The target is a nucleotidyltransferase domain-containing protein from Fusobacteriaceae.

Target sequence: MFGLEKRSEEELRAILILHGVEKAVIFGSRGSKKYKKTSDIDIAVFGDFTSTEINLMRWDIEESRIIYFVDLVHFEKVTDEEFKKSILEGKEFKIY

Starting nanobody, numbered sequentially along the chain: QVQLQESGGGLVQAGGSLRLSCAASGNISSIKATGWYRQAPGKEREFVAAISRSGRTNYADSVKGRFTISRDNAKNTVYLQMNSLKPEDTAVYYCASPPNFYWGQGTQVTVSS

The predicted pose of the binder on its target:
């Protein structure tokens, strides 16, 4: 799903669950069928989170065994309308 | 700070059942979800199951239909009911709430053939 290695996908999901994320979207190249196996993961999380909570998510992802470079975005803090649109056109990363 | 304590491990025959407990104490209001991980000898730690504060659950494919995660809020305890156990379920099982800082000590589960 999304062309991700299965153990990395499961670890990403587990980290987001433990941080209280219930909705996330993969966007950019991995949110479409045009992806490279070693490219970054662009993922947006939705919800009421502080910047500290978001940074803790980033930290745990960086410390994990996820083999990809993950760019984590907090949707509610995005101000650029084109960026919001690209995120909303992404594909749901099923948490639950 | 949150303290987590795993219990309930042991030796069981294949096909048997065990129930693991993860008791939380300390600043439990900060817990957003609790998960179970396991690590077999010579293998990396892997995700097993998680339950959110609202009660939503997720399971690794390898345990779906056999394991059930649940919470008793009165006891601040999360349970992992493990049914139809297989030798490949043999591992040290860890519970976790916020990553990296709240890992328990682990409980050994051994499933004999």
């Amino acid at each position: 799903m999304f062309g991700l290695e299965k153990r990395s996908e499961e670890e990403l999901r587990a980290i987001l669950i433990l941080h209280g994320v219930e909705k996330a979207v993969i966007f950019g190249s991995r949110g479409s069928k045009k992806y490279k196996k070693t490219s970054d993961i662009d993922i947006a999380v939705f919800g009421d989170f502080t910047s500290t909570e978001i940074n803790l998510m980033r930290w745990d992802i960086e410390e994990s065994r996820i083999i990809y470079f993950v760019d984590l975005v907090h949707f509610e803090k995005v101000t650029d309308e084109e960026f919001k649109k690209s995120i909303l056109e992404g594909k749901e990363f099923k948490i639950y | 700070q949150v303290q987590l304590q795993e219990s309930g491990g042991g030796l069981v025959q294949a096909g048997g059942s065990l129930r693991l407990s993860c008791a939380a104490s300390g600043n439990i209001s900060s817990i957003k979800a609790t998960g179970w991980y396991r690590q077999a000898p010579g293998k990396e730690r892997e995700f097993v199951a998680a339950i959110s504060r609202s009660g939503r659950t997720n399971y690794a494919d390898s345990v779906k239909g056999r394991f059930t995660i649940s919470r008793d809020n009165a006891k601040n305890t999360v349970y992992l009911q493990m049914n139809s156990l297989k030798p490949e379920d043999t591992a040290v099982y860890y519970c976790a709430s916020p990553p990296n800082f709240y890992w328990g000590q682990g409980t050994q589960v051994t499933v004999s053939s």

All structures here are computed, and every change in binding reflects a prediction for that variant rather than a measurement.

## Step 1: A33M

In the A33M variant, predicted recognition of the target is poorer than in the starting design. The binder's A33, in CDR1, sits against target residues I17 and L18. With methionine there, the complex has no reliable placement, perhaps because the longer side chain lacks room. Alanine stays.

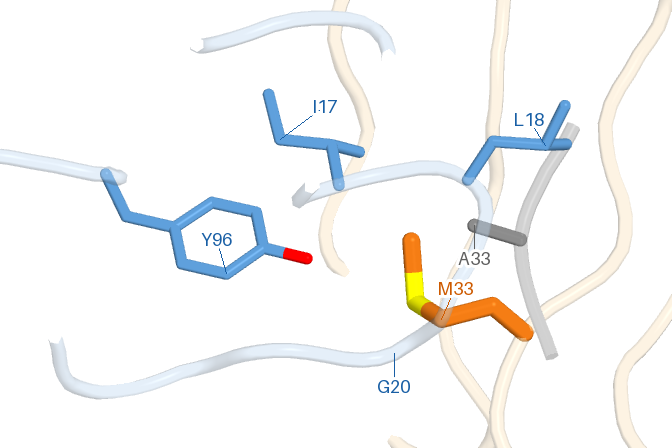
A33M near target I17, L18, G20 and Y96, with the old side chain in gray, the new one in orange and target residues in blue. Here and below, any dashes link polar atoms that lie close in one sampled model; the text goes by what most predictions agree on, which may be fewer bonds.

## Step 2: N100H

N100H strengthens predicted binding. In CDR3, N100 makes no consistent contact, while histidine brushes the target's W59 and D60. Its ring may add a little surface contact, though so light a touch hardly explains the gain. H100 is carried forward.

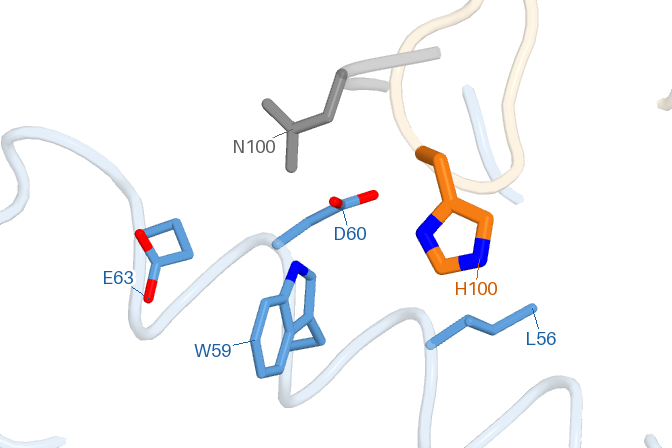
N100H with target L56, W59, D60 and E63.

## Step 3: A33Y + P98E

In the A33Y + P98E variant, the modelled bond with the target is much weaker than in the best design so far. CDR1's A33 and CDR3's P98 together cover target I17, L18 and H19, and the variant finds no dependable pose. A bulky ring and a charge could each be unwelcome beside this largely nonpolar patch. Both are dropped.

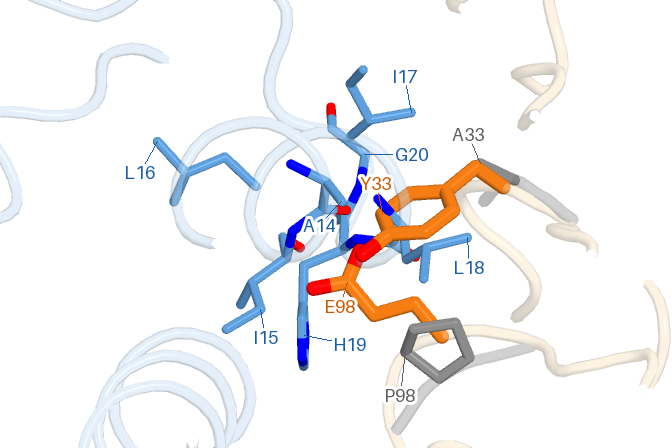
A33Y + P98E laid onto the earlier design's pose, with target residues A14 through G20.

## Step 4: P98S

Basically, P98S pushes predicted binding downward. Proline rests on the target's L18 and H19, whereas the serine variant cannot be placed with confidence. Serine is small, so crowding seems less likely than lost nonpolar contact or a change in loop shape. Proline stays.

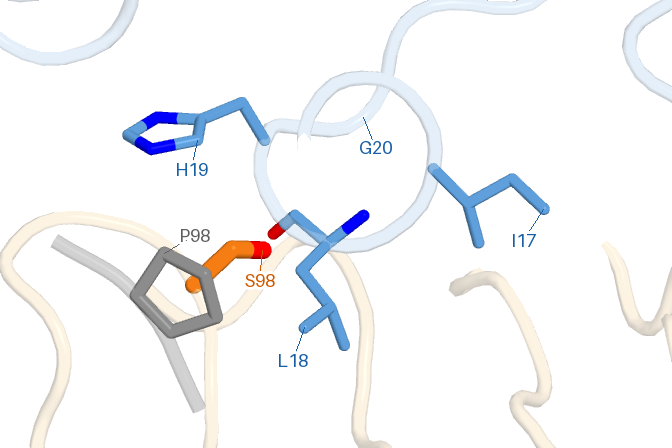
P98S laid onto the earlier design's pose, with target I17, L18, H19 and G20.

## Step 5: R56K + N58S

Relative to the best design so far, R56K + N58S makes the predicted interaction neither stronger nor weaker. In CDR2, lysine preserves arginine's salt bridge with target E22 and its packing against Y96. Serine trades N58's contact with target I17 for glancing touches on R13, I17, I95 and Y96. Neither mutation is kept.

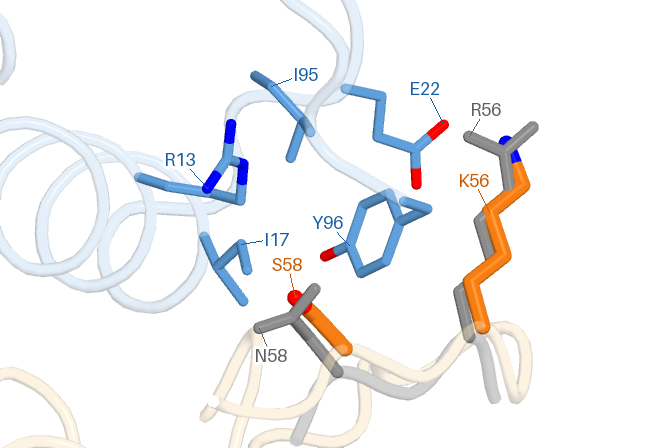
R56K + N58S with target R13, I17, E22, I95 and Y96.

## Step 6: S54T

What S54T does to predicted binding is essentially nothing. CDR2's S54 only grazes the target's E22, and threonine has no regular partner, so there seems little to lose. Serine remains.

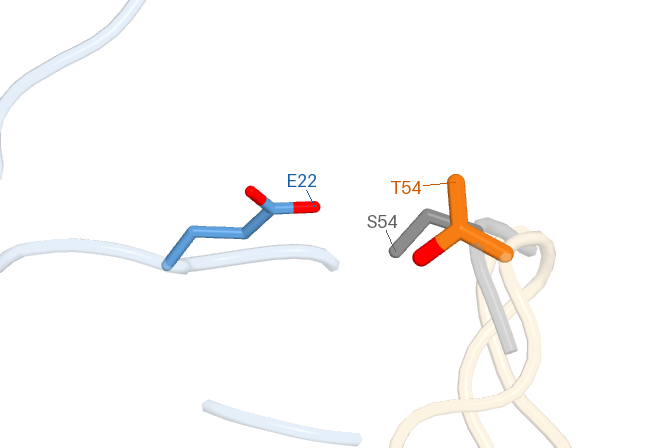
S54T beside target E22.

## Step 7: S54T + P98V

In the S54T + P98V variant, predicted recognition is far poorer. No reliable pose replaces the one with P98 against target L18 and H19. Since S54T alone is neutral, valine is the likelier cause: it is nonpolar, but lacks the ring with which proline shapes the backbone. Both are discarded.

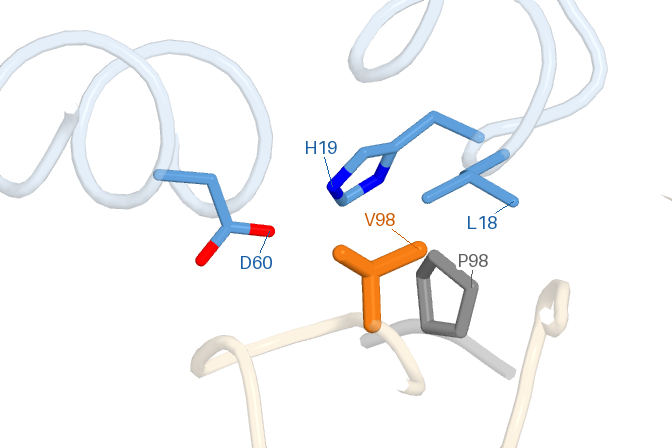
P98V with target L18, H19 and D60.

## Step 8: K32N

K32N sharply weakens predicted binding. CDR1's K32 lies along the target's H19 and G20 and forms a salt bridge with E53. Asparagine is shorter and neutral, and leaves the placement uncertain, suggesting that lysine's reach, charge or both help anchor the binder. K32 is retained.

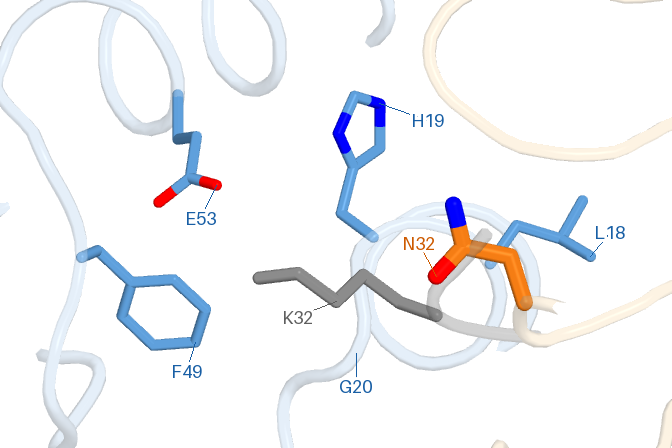
K32N laid onto the earlier design's pose, with target L18, H19, G20, F49 and E53.

## Step 9: P98I

With P98I, the computed bond with the target is weaker than in the best design so far. Proline's packing on target L18 and H19 again gives way to an uncertain pose. Being hydrophobic is apparently not enough at this CDR3 position, and isoleucine is dropped.

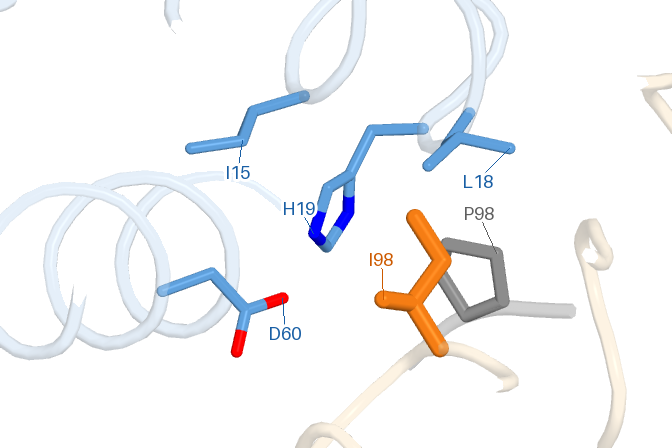
P98I with target I15, L18, H19 and D60.

## Step 10: S52N + N58Y

Basically, S52N + N58Y pushes predicted binding upward. In CDR2, S52 rests against target Y96, and asparagine hydrogen-bonds to it instead. Where N58 packs only on target I17, tyrosine spreads across R13, I17 and Y96 and hydrogen-bonds to E10 and R13. A ring tipped with a hydroxyl plausibly suits this mix of nonpolar and charged surface.

Meanwhile, the binder's framework residue D61 loses both a salt bridge with target K6 and a potentially repulsive approach to E10. The two mutations go forward together, and their separate contributions are unknown.

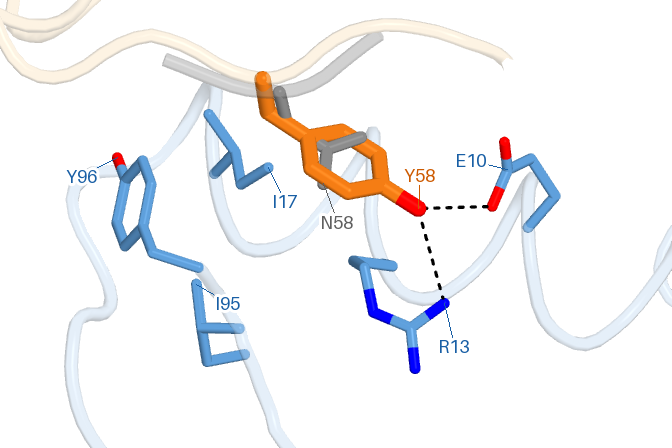
N58Y with target E10, R13, I17, I95 and Y96.

## Step 11: R56L + P98G

Relative to the best design so far, R56L + P98G makes the predicted interaction much stronger. Leucine gives up arginine's salt bridge with target E22 but packs against both E22 and Y96. In CDR3, glycine surrenders proline's packing on target L18 and H19, keeping just a light touch on L18.

Nearby binder residues gain contacts: N52 packs on Y96, S54 hydrogen-bonds to E22, and P99 settles against H19. Glycine's flexibility and leucine's compactness may let the two loops seat better, though neither can be credited alone. Both are carried forward.

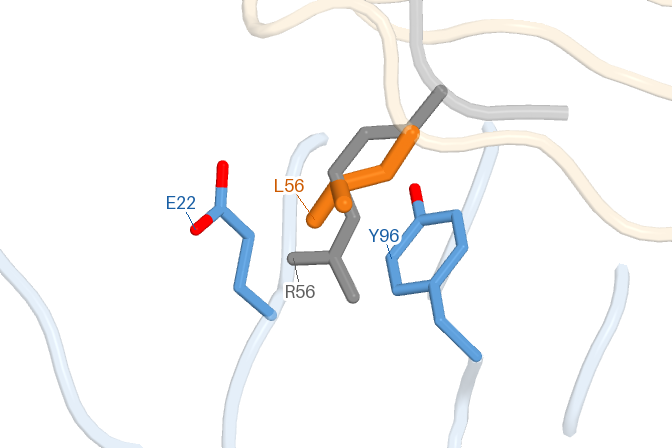
R56L with target E22 and Y96.

## Step 12: F101W

What F101W does to predicted binding is reduce it greatly. CDR3's F101 lies against the target's L18 and D60. Tryptophan keeps both contacts and adds a hydrogen bond to D60, so the contacts do not explain the loss. Phenylalanine stays.

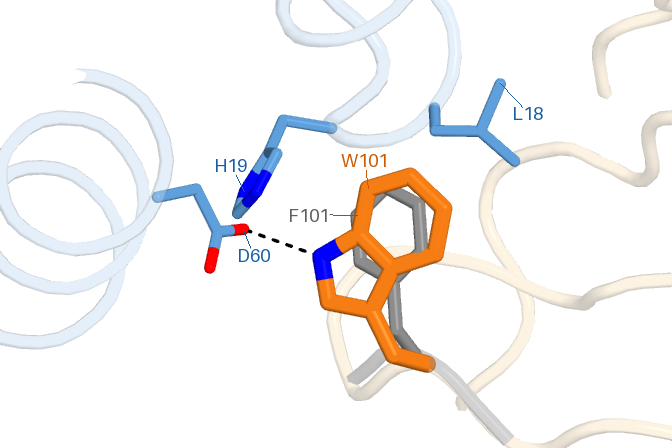
F101W with target L18, H19 and D60.

## Step 13: K32Q + Y58K

In the K32Q + Y58K variant, predicted recognition is much poorer. Glutamine loses the salt bridge to target E53 and only skims L18, H19 and G20. Lysine at 58 retains the packing on target R13, I17 and Y96, but loses the hydrogen bond to E10 and puts a positive charge near R13.

Either change could hurt, and a new contact between binder F101 and target H19 does not compensate. Neither is kept.

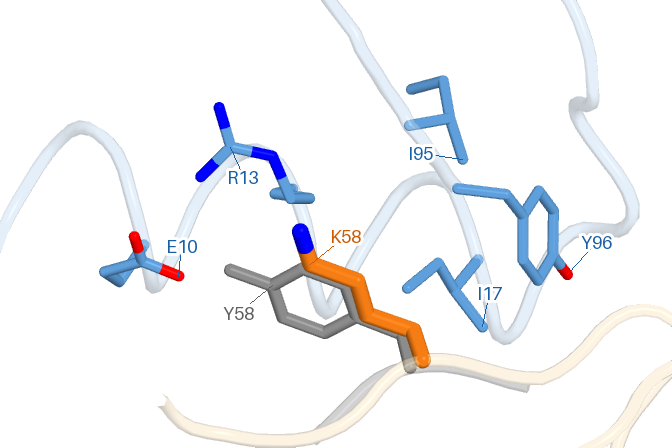
Y58K with target E10, R13, I17, I95 and Y96.

## Step 14: G98Y

G98Y greatly weakens predicted binding. Glycine makes only faint contact with target L18, and tyrosine leaves the complex without a trustworthy pose. The ring may not fit, or CDR3 may need a backbone shape that tyrosine disfavors. Glycine remains.

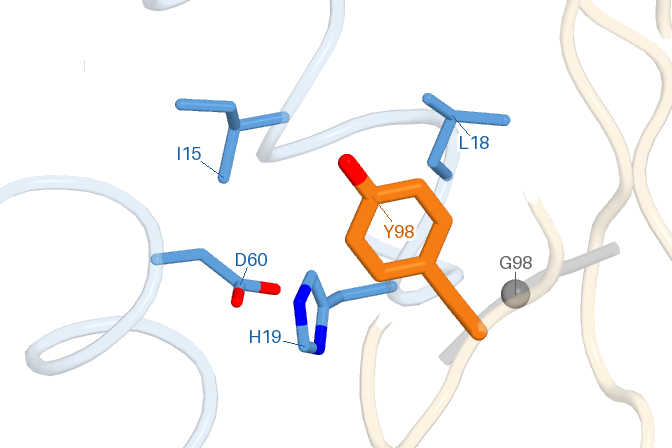
G98Y with target I15, L18, H19 and D60.

## Step 15: L56H

In the L56H variant, the modelled bond is far weaker than in the best design so far. Histidine keeps leucine's contact with target Y96 but not with E22. The binder's Y58 also loses its hold on target E10 and Y96, while D61 comes close to the like-charged E10 and F101 gains contact with H19.

These scattered changes suggest that the flat ring shifts how the binder sits. Leucine stays.

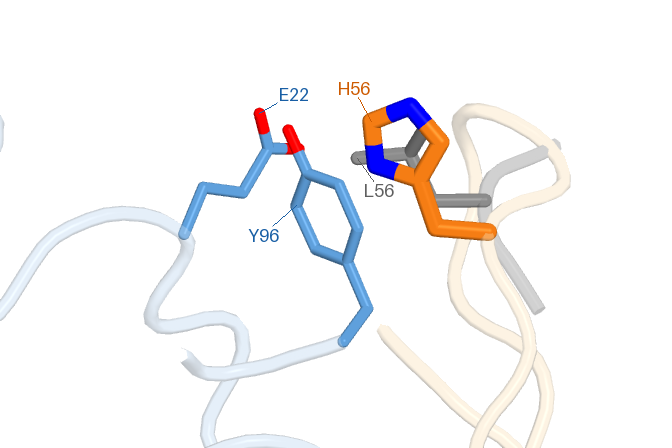
L56H with target E22 and Y96.

## Step 16: L56R + G98L

Basically, L56R + G98L pushes predicted binding steeply downward. The variant replaces the leucine against target E22 and Y96 and adds bulk beside L18, and no clear pose emerges. Arginine is compatible with the earlier designs, which casts suspicion on L98, but the effects cannot be separated. Both are dropped.

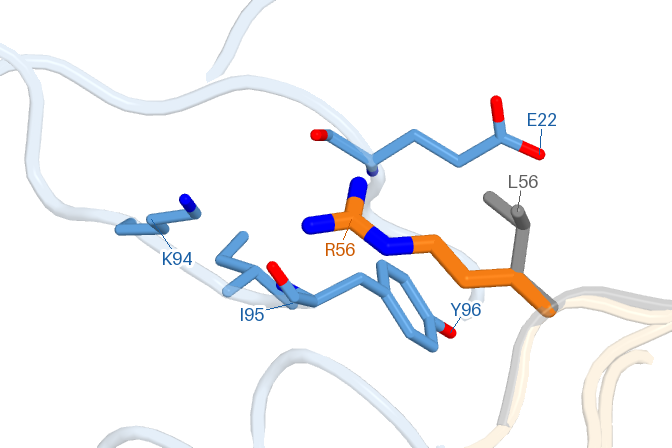
L56R laid onto the earlier design's pose, with target E22, K94, I95 and Y96.

## Step 17: K32S + N52T

Relative to the best design so far, K32S + N52T makes the predicted interaction much weaker. Serine cannot reproduce K32's salt bridge with target E53, and threonine may be too short for N52's hydrogen bonds to E22 and Y96. The pose is too uncertain to say which matters more. K32 and N52 remain.

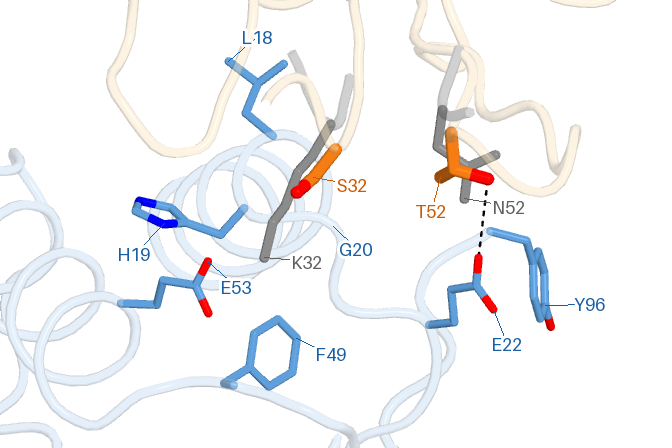
K32S + N52T with target L18, H19, G20, E22, F49, E53 and Y96.

## Step 18: L56F + T57H

What L56F + T57H does to predicted binding is cut it sharply. Phenylalanine touches target Y96 but loses E22, while its CDR2 neighbor at 57 just grazes Y96 before and after. The binder's K32 also slips off target H19, and Y58 off Y96.

The resemblance to L56H hints that a ring fits poorly at 56, although T57H may contribute. Neither is kept.

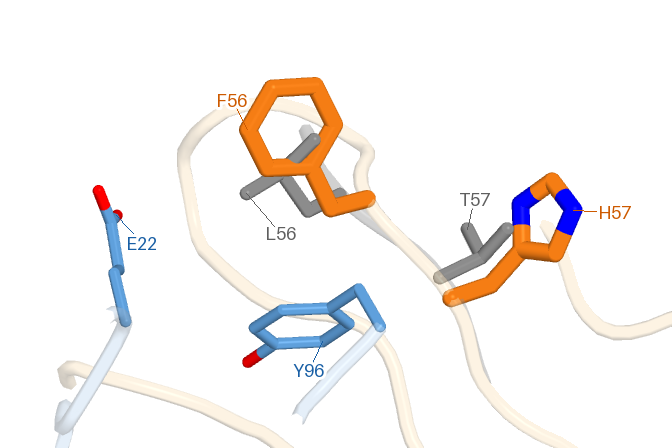
L56F + T57H with target E22 and Y96.

## Step 19: L56E + Y58E

In the L56E + Y58E variant, predicted recognition is far poorer. The binder's L56 packs on target E22 and its Y58 hydrogen-bonds to E10, so the mutations put negative charges where acidic residues are already close. Repulsion and lost packing could both explain why no convincing pose forms. Both are discarded.

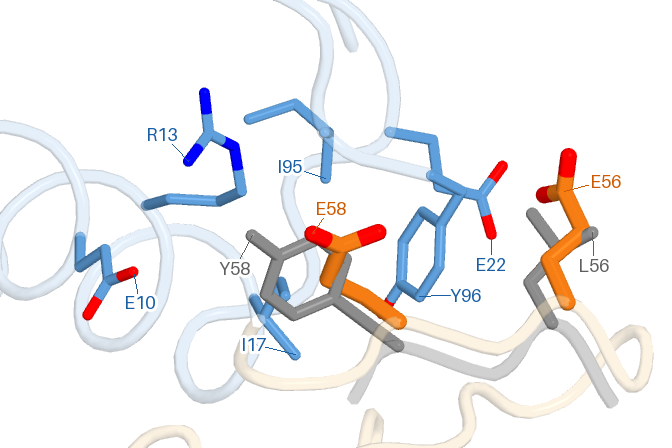
L56E + Y58E with target E10, R13, I17, E22, I95 and Y96.

## What this target wants from a binder

The best design overall comes from step 11 and carries S52N + R56L + N58Y + P98G + N100H. It has a confidently modelled interface and is predicted to bind much better than the starting nanobody.

Final sequence: QVQLQESGGGLVQAGGSLRLSCAASGNISSIKATGWYRQAPGKEREFVAAINRSGLTYYADSVKGRFTISRDNAKNTVYLQMNSLKPEDTAVYYCASGPHFYWGQGTQVTVSS

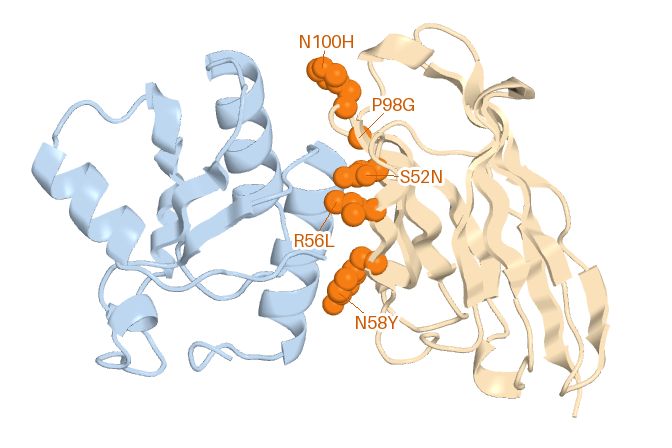
The final complex, with the target in pale blue, the binder in pale orange and side chains that differ from the start as orange spheres.

The predictions favor a binder that covers the target's A14, I17 and L18 with closely fitting nonpolar groups, here F47, A33 and F101. Larger residues fare poorly at 33 and 101. Alongside, they favor a long, positive side chain at 32, lying over target H19 and G20 and reaching E53. Every variant that replaces this lysine does much worse.

In CDR2, the favored combination surrounds the target's E22 and Y96 with hydrogen-bonding N52 and S54 and an aliphatic L56, while Y58 spans E10, R13, I17 and Y96. Variants with a ring or an acid at 56, or a charge of either sign at 58, all lose ground, though most carry a second mutation.

In CDR3, the predictions favor glycine at 98, as introduced with L56, which leaves P99 against target H19. Only glycine and proline appear workable at 98, suggesting that loop shape matters there. Histidine is preferred to asparagine at 100, despite making little contact.

The framework contributes salt bridges in the final model, from E44 to target R7 and R65 and from D61 to K6, plus a backbone hydrogen bond from R45 to R65. No step tests these positions, so preserving them is the cautious choice.